Scientist: Which surface of 7,8-dihydroneopterin aldolase, from Pseudomonadota, does this 90-residue minibinder cover?

The target sequence: MDIVYVHGLVLEARIGIYEWEKRIQQKIRIDLEMAWDNRIPAASDSIQDTLNYKTAAKRVTQLVKDSHYELVERLAETIASTLMQELRTPWVRVTVGKPGAVRGSSEVGVQIERGNREWQAST

The starting binder: RHFRRLERRPDGRLAYSEDVRTSDGREYRITIVAPRSGSPITEEDLRRAADRARRRVAALPDGENPEEVMADTAEEHGVELVAERLAAPR

Colleague: It covers an exposed strand edge at Q25 and K27, with E12 alongside. Nearby, the target's W20, R23 and I24 form one patch, and P99, G100, R103 and S106 another. The binder's fourth strand pairs with that edge through the backbones of L81 and A83, while its second helix rests against the W20 patch. All the structures and binding outcomes here are computational estimates, and none has been measured.

Scientist: Let's compare each candidate with the incumbent, the best design so far. What does the mutation pair E67P+E75A do in the binder's second helix?

Colleague: It is computed to be about neutral, so the start remains the incumbent. Proline keeps position 67 against the target's W20 but loses I24, and alanine gives up E75's salt bridge to the target's R23. Elsewhere, binder R85 loses its hydrogen bond to target G100, while binder E80 gains a salt bridge to target R14, which may offset the losses.

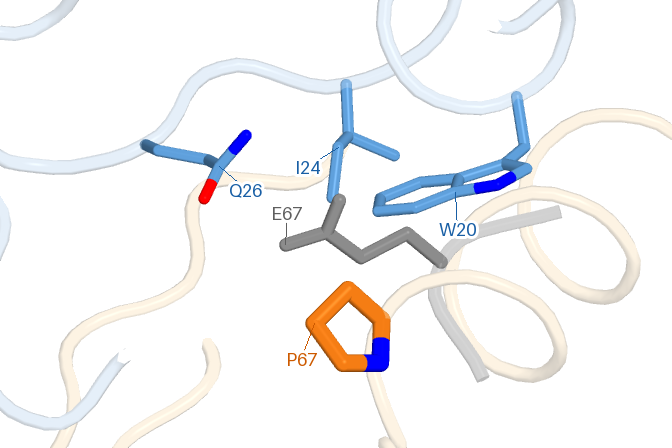
E67P is shown with the old side chain in gray, the new one in orange, and target residues W20, I24 and Q26 in blue. The close-ups each come from a single predicted structure, whose polar contacts are dashed; the discussion ignores those that don't recur across predictions.

Scientist: What about R9S, in the first strand?

Colleague: That candidate is predicted to bind more weakly. Binder R9 forms a salt bridge with the target's E12, and serine has neither the charge nor the reach to replace it. That explanation is an inference, since the candidate cannot be placed reliably on the target.

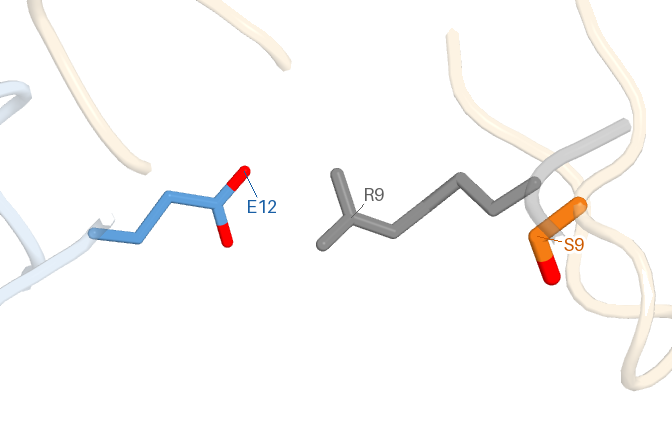
R9S is overlaid on the incumbent's pose beside target E12.

Scientist: And R9Q+V82A, which also alters the fourth strand?

Colleague: The pair is computed to be unfavorable, and its placement is uncertain. Glutamine lacks the charge that matches the target's E12, while alanine trims a valine that lies against the target's E12, Q25 and K27. Either change could contribute.

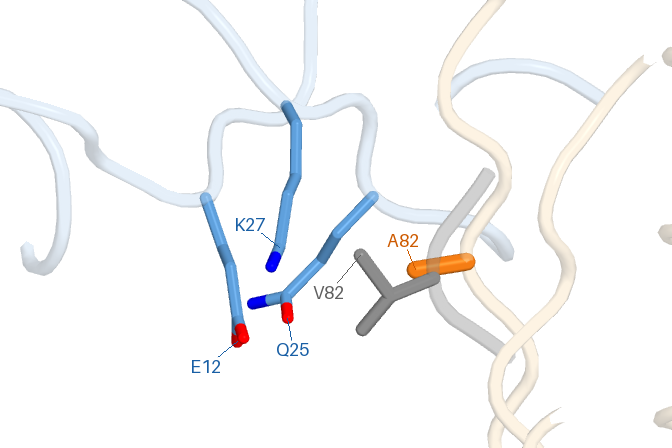
V82A is superimposed on the incumbent's pose with target E12, Q25 and K27.

Scientist: How does R9N fare?

Colleague: It is predicted to bind more weakly, with no dependable pose to inspect. Asparagine can form hydrogen bonds, but it is short and neutral, so polarity alone seems a poor substitute for the salt bridge to target E12.

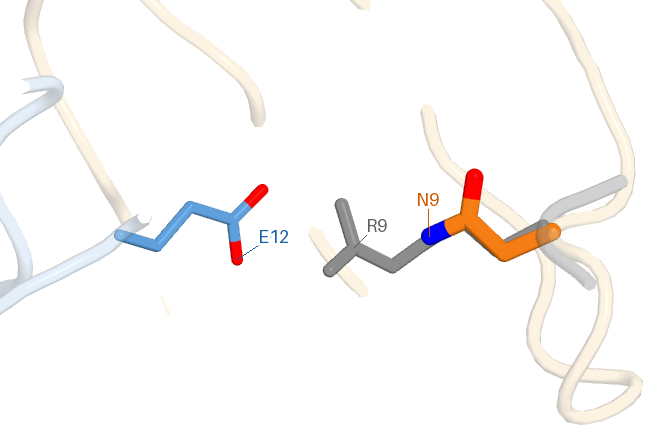
R9N is laid onto the incumbent's pose next to target E12.

Scientist: What happens with L86F, farther along the fourth strand?

Colleague: Predicted binding is essentially unchanged, and leucine stays. Both side chains only graze the target's G100, so the ring probably has little surface to bury.

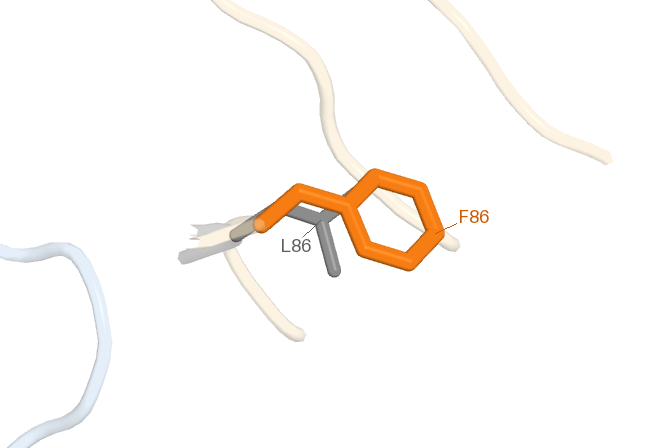
L86F is shown with no target residue near enough to draw.

Scientist: And its neighbor, R85Y?

Colleague: This mutation is computed to be favorable and gives a new incumbent. Arginine lies against the target's P99 and G100 and hydrogen-bonds to the G100 backbone. Tyrosine keeps the packing without that bond. A flat ring may suit a proline and glycine surface better than a flexible, charged chain does.

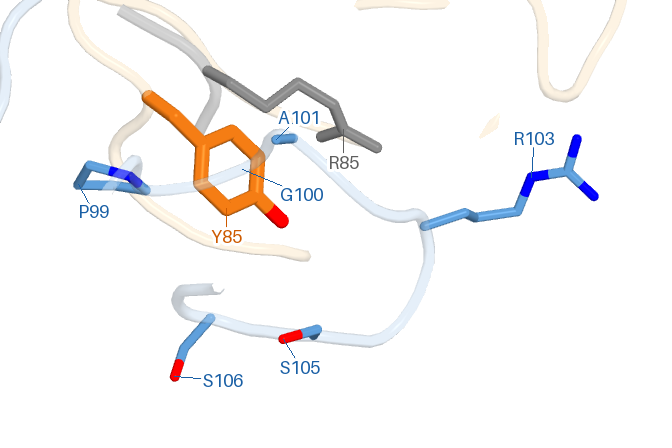
R85Y appears with target P99, G100, A101, R103, S105 and S106.

Scientist: With Y85 in place, what does A83L do?

Colleague: The candidate is predicted to bind more tightly, so L83 is carried forward too. The backbone hydrogen bonds to target Q25 and K27 persist, and the longer side chain now reaches target I24, plausibly burying more nonpolar surface. Other contacts adjust: binder Y85 trades target P99 for A101, and binder A71 and V82 stop packing against target R23 and K27, respectively.

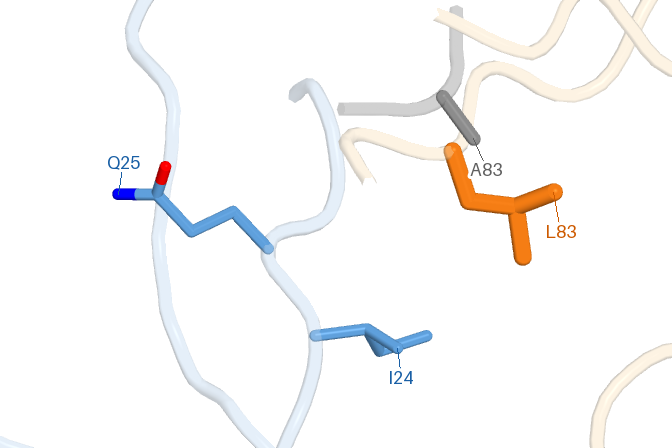
A83L is drawn beside target I24 and Q25.

Scientist: How about E84D, next along the strand?

Colleague: It is computed to be unfavorable. Aspartate retains both the packing and the salt bridge with target K27, so those contacts don't explain the result. The shorter side chain may force small adjustments, and binder Y85 does move from target A101 back to P99.

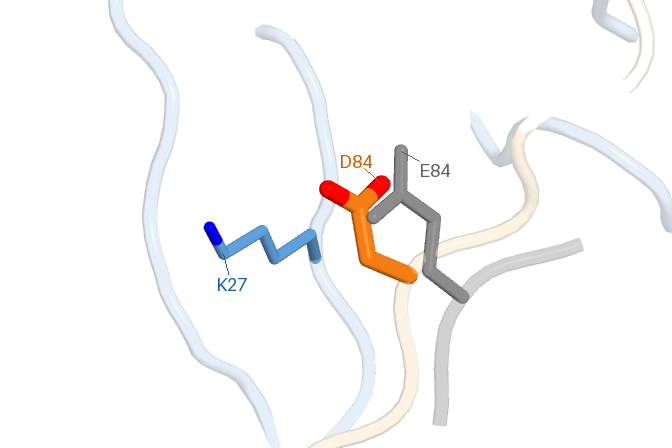
E84D is shown with target K27.

Scientist: Back in the second helix, what comes of A71I?

Colleague: That candidate is predicted to bind far more weakly. Alanine sits against the target's W20 and has a backbone hydrogen bond to R23. Isoleucine touches W20, R23 and I24, but that bond is gone, as is binder E75's packing against target R23. A bulky, branched residue probably crowds a place where the helix needs to lie close.

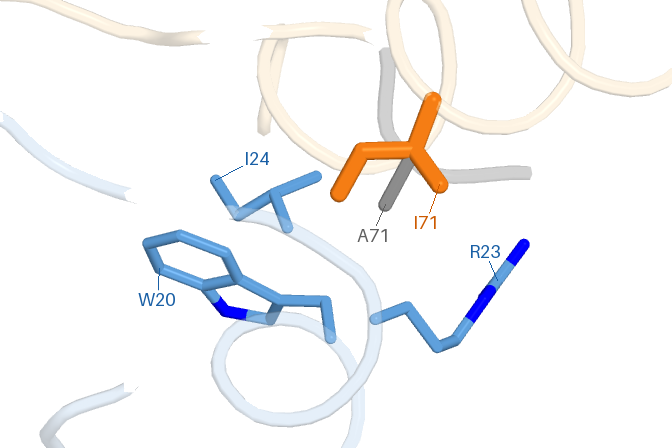
A71I appears among target W20, R23 and I24.

Scientist: What is the prediction for L83W+E84D?

Colleague: Together they are computed to be strongly unfavorable. Tryptophan keeps the strand pairing and extends from target I24 to Q26, but aspartate loses the salt bridge to target K27. Binder E67 also ends up near the similarly charged target E21. Since E84D alone costs less, the large indole probably adds to the penalty.

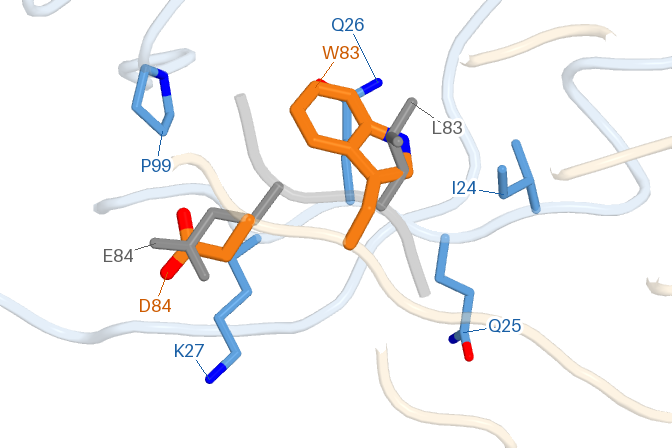
L83W+E84D is shown with target I24, Q25, Q26, K27 and P99.

Scientist: And the charge reversal E67K?

Colleague: Computed binding stays about level, and the incumbent stands. Lysine rests on the target's W20 as glutamate does, and adds a hydrogen bond to Q26. However, binder L83 loses its contact with target I24, so the changes may cancel.

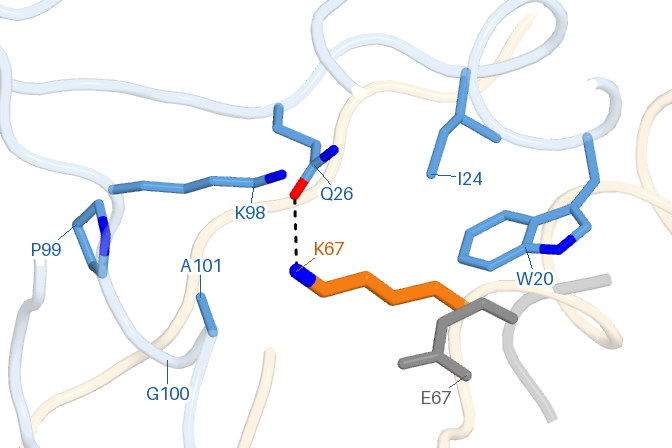
E67K is drawn with target residues including W20, I24 and Q26.

Scientist: What about E67D+V82A?

Colleague: This candidate is predicted to bind much more weakly, and it has no trustworthy pose. Both mutations shorten interface side chains, one facing target W20 and the other E12 and Q25. V82A has now appeared in two unfavorable pairs, which suggests that bulk matters there, though neither pair isolates it.

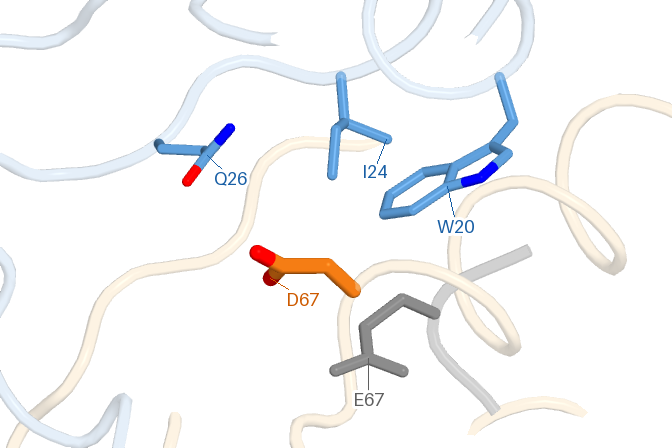
E67D appears with target W20, I24 and Q26.

Scientist: And E67G+V82I, at the same positions?

Colleague: That pair is computed to be favorable and joins Y85 and L83 in the incumbent. Glycine only brushes the target's W20 and I24, while isoleucine covers K27 as well as E12 and Q25. Binder A71 and Y85 regain packing against target R23 and P99, respectively, though the backbone hydrogen bonds from binder D24 and A71 disappear. Fuller packing at position 82 is a plausible cause, but the credit belongs to the pair.

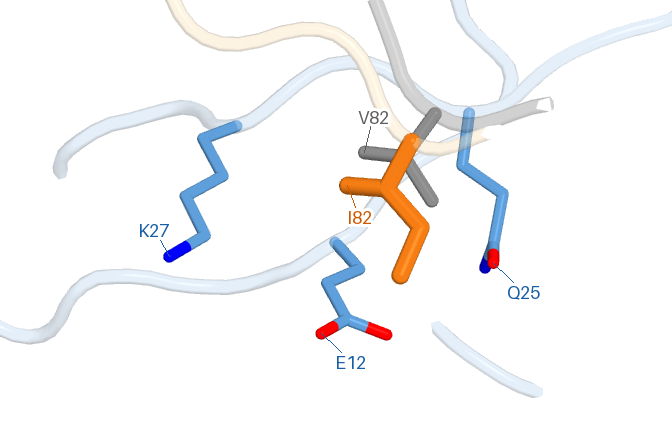
V82I is shown beside target E12, Q25 and K27.

Scientist: From there, what does G67F do?

Colleague: The design is predicted to bind more weakly. Phenylalanine meets the target's W20, which glycine hardly reaches, but the binder shifts. Its I82 loses target K27, and its Y85 leaves target P99 for A101 and a hydrogen bond to Q26. Making room for the ring seems to disturb the fit along the strand.

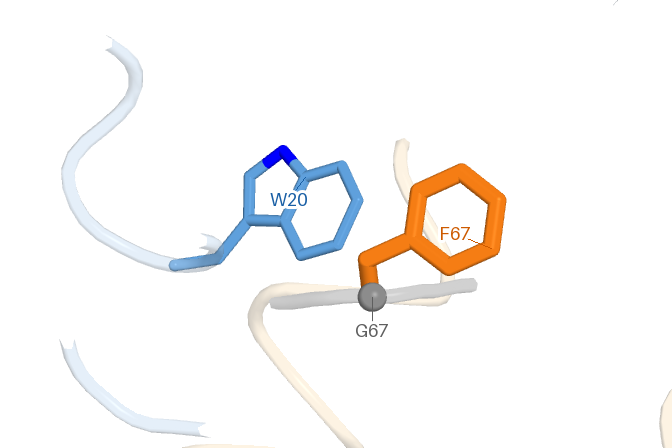
G67F is drawn next to target W20.

Scientist: How does R9L compare with the incumbent?

Colleague: It is computed to be highly unfavorable. The salt bridge to target E12 vanishes, and leucine finds no lasting contact in its place. Together with the serine and asparagine results, this points to a need for a long, positively charged side chain.

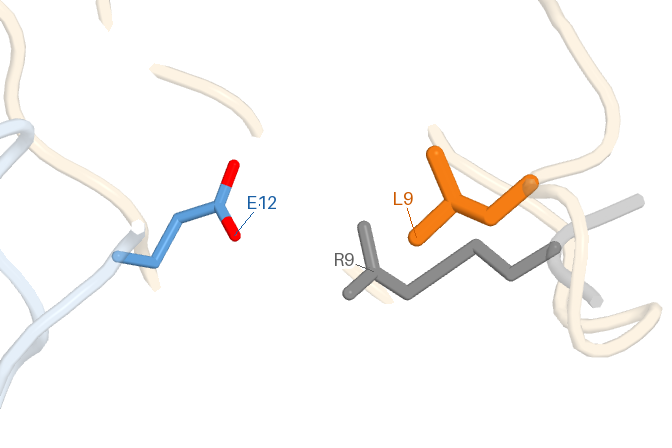
R9L is shown with target E12.

Scientist: What about G67P+E84D?

Colleague: With both mutations, the binder is predicted to bind more weakly. Proline gains packing against target W20, while aspartate still touches target K27 but forms no salt bridge. That fits the earlier E84D result, although proline's share cannot be separated.

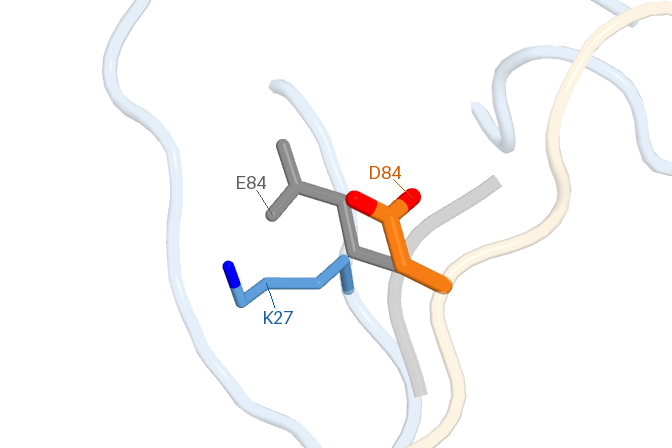
E84D appears beside target K27.

Scientist: And E84D+Y85E?

Colleague: The combination is computed to be very unfavorable. The pose moves, the salt bridge to target K27 is lost, and position 85 keeps target G100 but loses P99. Glutamate is probably a poor replacement for a ring on this uncharged patch, compounding the effect of the shorter acid beside it.

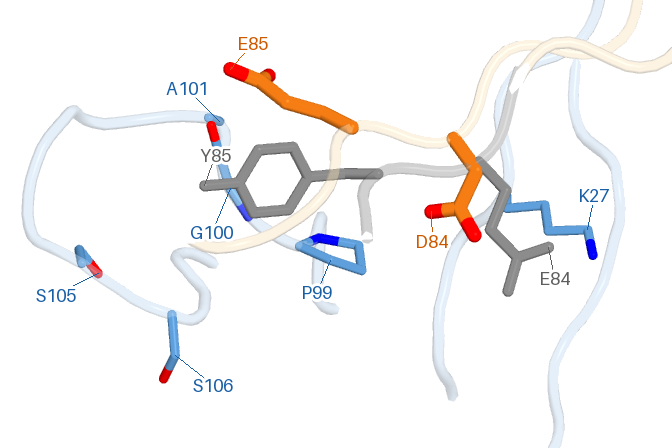
E84D+Y85E is drawn with target residues including K27, P99 and G100.

Scientist: What does L83Y give?

Colleague: A candidate predicted to bind more weakly. In this incumbent, leucine touches the target's W20 and I24. Tyrosine keeps those contacts and the strand pairing and adds Q26, so lost contacts are no explanation. As with tryptophan, an aromatic ring may fit the space less well.

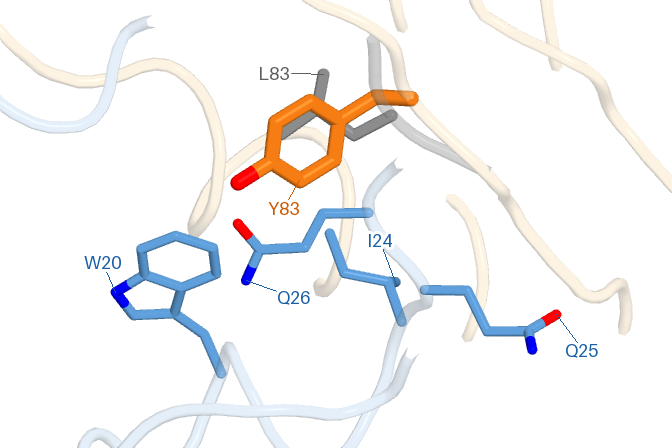
L83Y is shown among target W20, I24, Q25 and Q26.

Scientist: Which design ranks best overall?

Colleague: The one carrying E67G+V82I+A83L+R85Y. It is predicted to bind far more tightly than the start, with a confidently modelled interface.

Its sequence: RHFRRLERRPDGRLAYSEDVRTSDGREYRITIVAPRSGSPITEEDLRRAADRARRRVAALPDGENPGEVMADTAEEHGVELILEYLAAPR

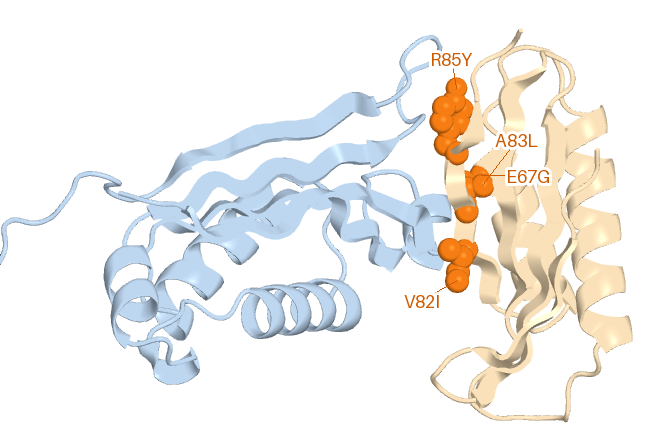
The whole final complex shows the target in pale blue and the binder in pale orange, with side chains that differ from the start as orange spheres.

Scientist: So what does this target want from a binder?

Colleague: The predictions favor a binder strand paired with the target's Q25 and K27 through the backbones of positions 81 and 83. Along it, they favor a branched hydrophobic residue at 82, leucine at 83 against target W20 and I24, glutamate at 84 reaching target K27, and tyrosine at 85 over target P99 and G100. Off that strand, they favor arginine at 9 opposite target E12 and a small alanine at 71 against target W20 and R23. Binder D72 and E75 form salt bridges with that R23, although E75 appears dispensable in the one pair that changes it.

Binder position 86 tolerates phenylalanine, and 67 accepts several residues. The changes to avoid, on these predictions, are removing the charge at 9, adding bulk at 71, placing aromatic rings at 67 or 83, shortening the acid at 84, and probably shrinking 82 or putting an acid at 85.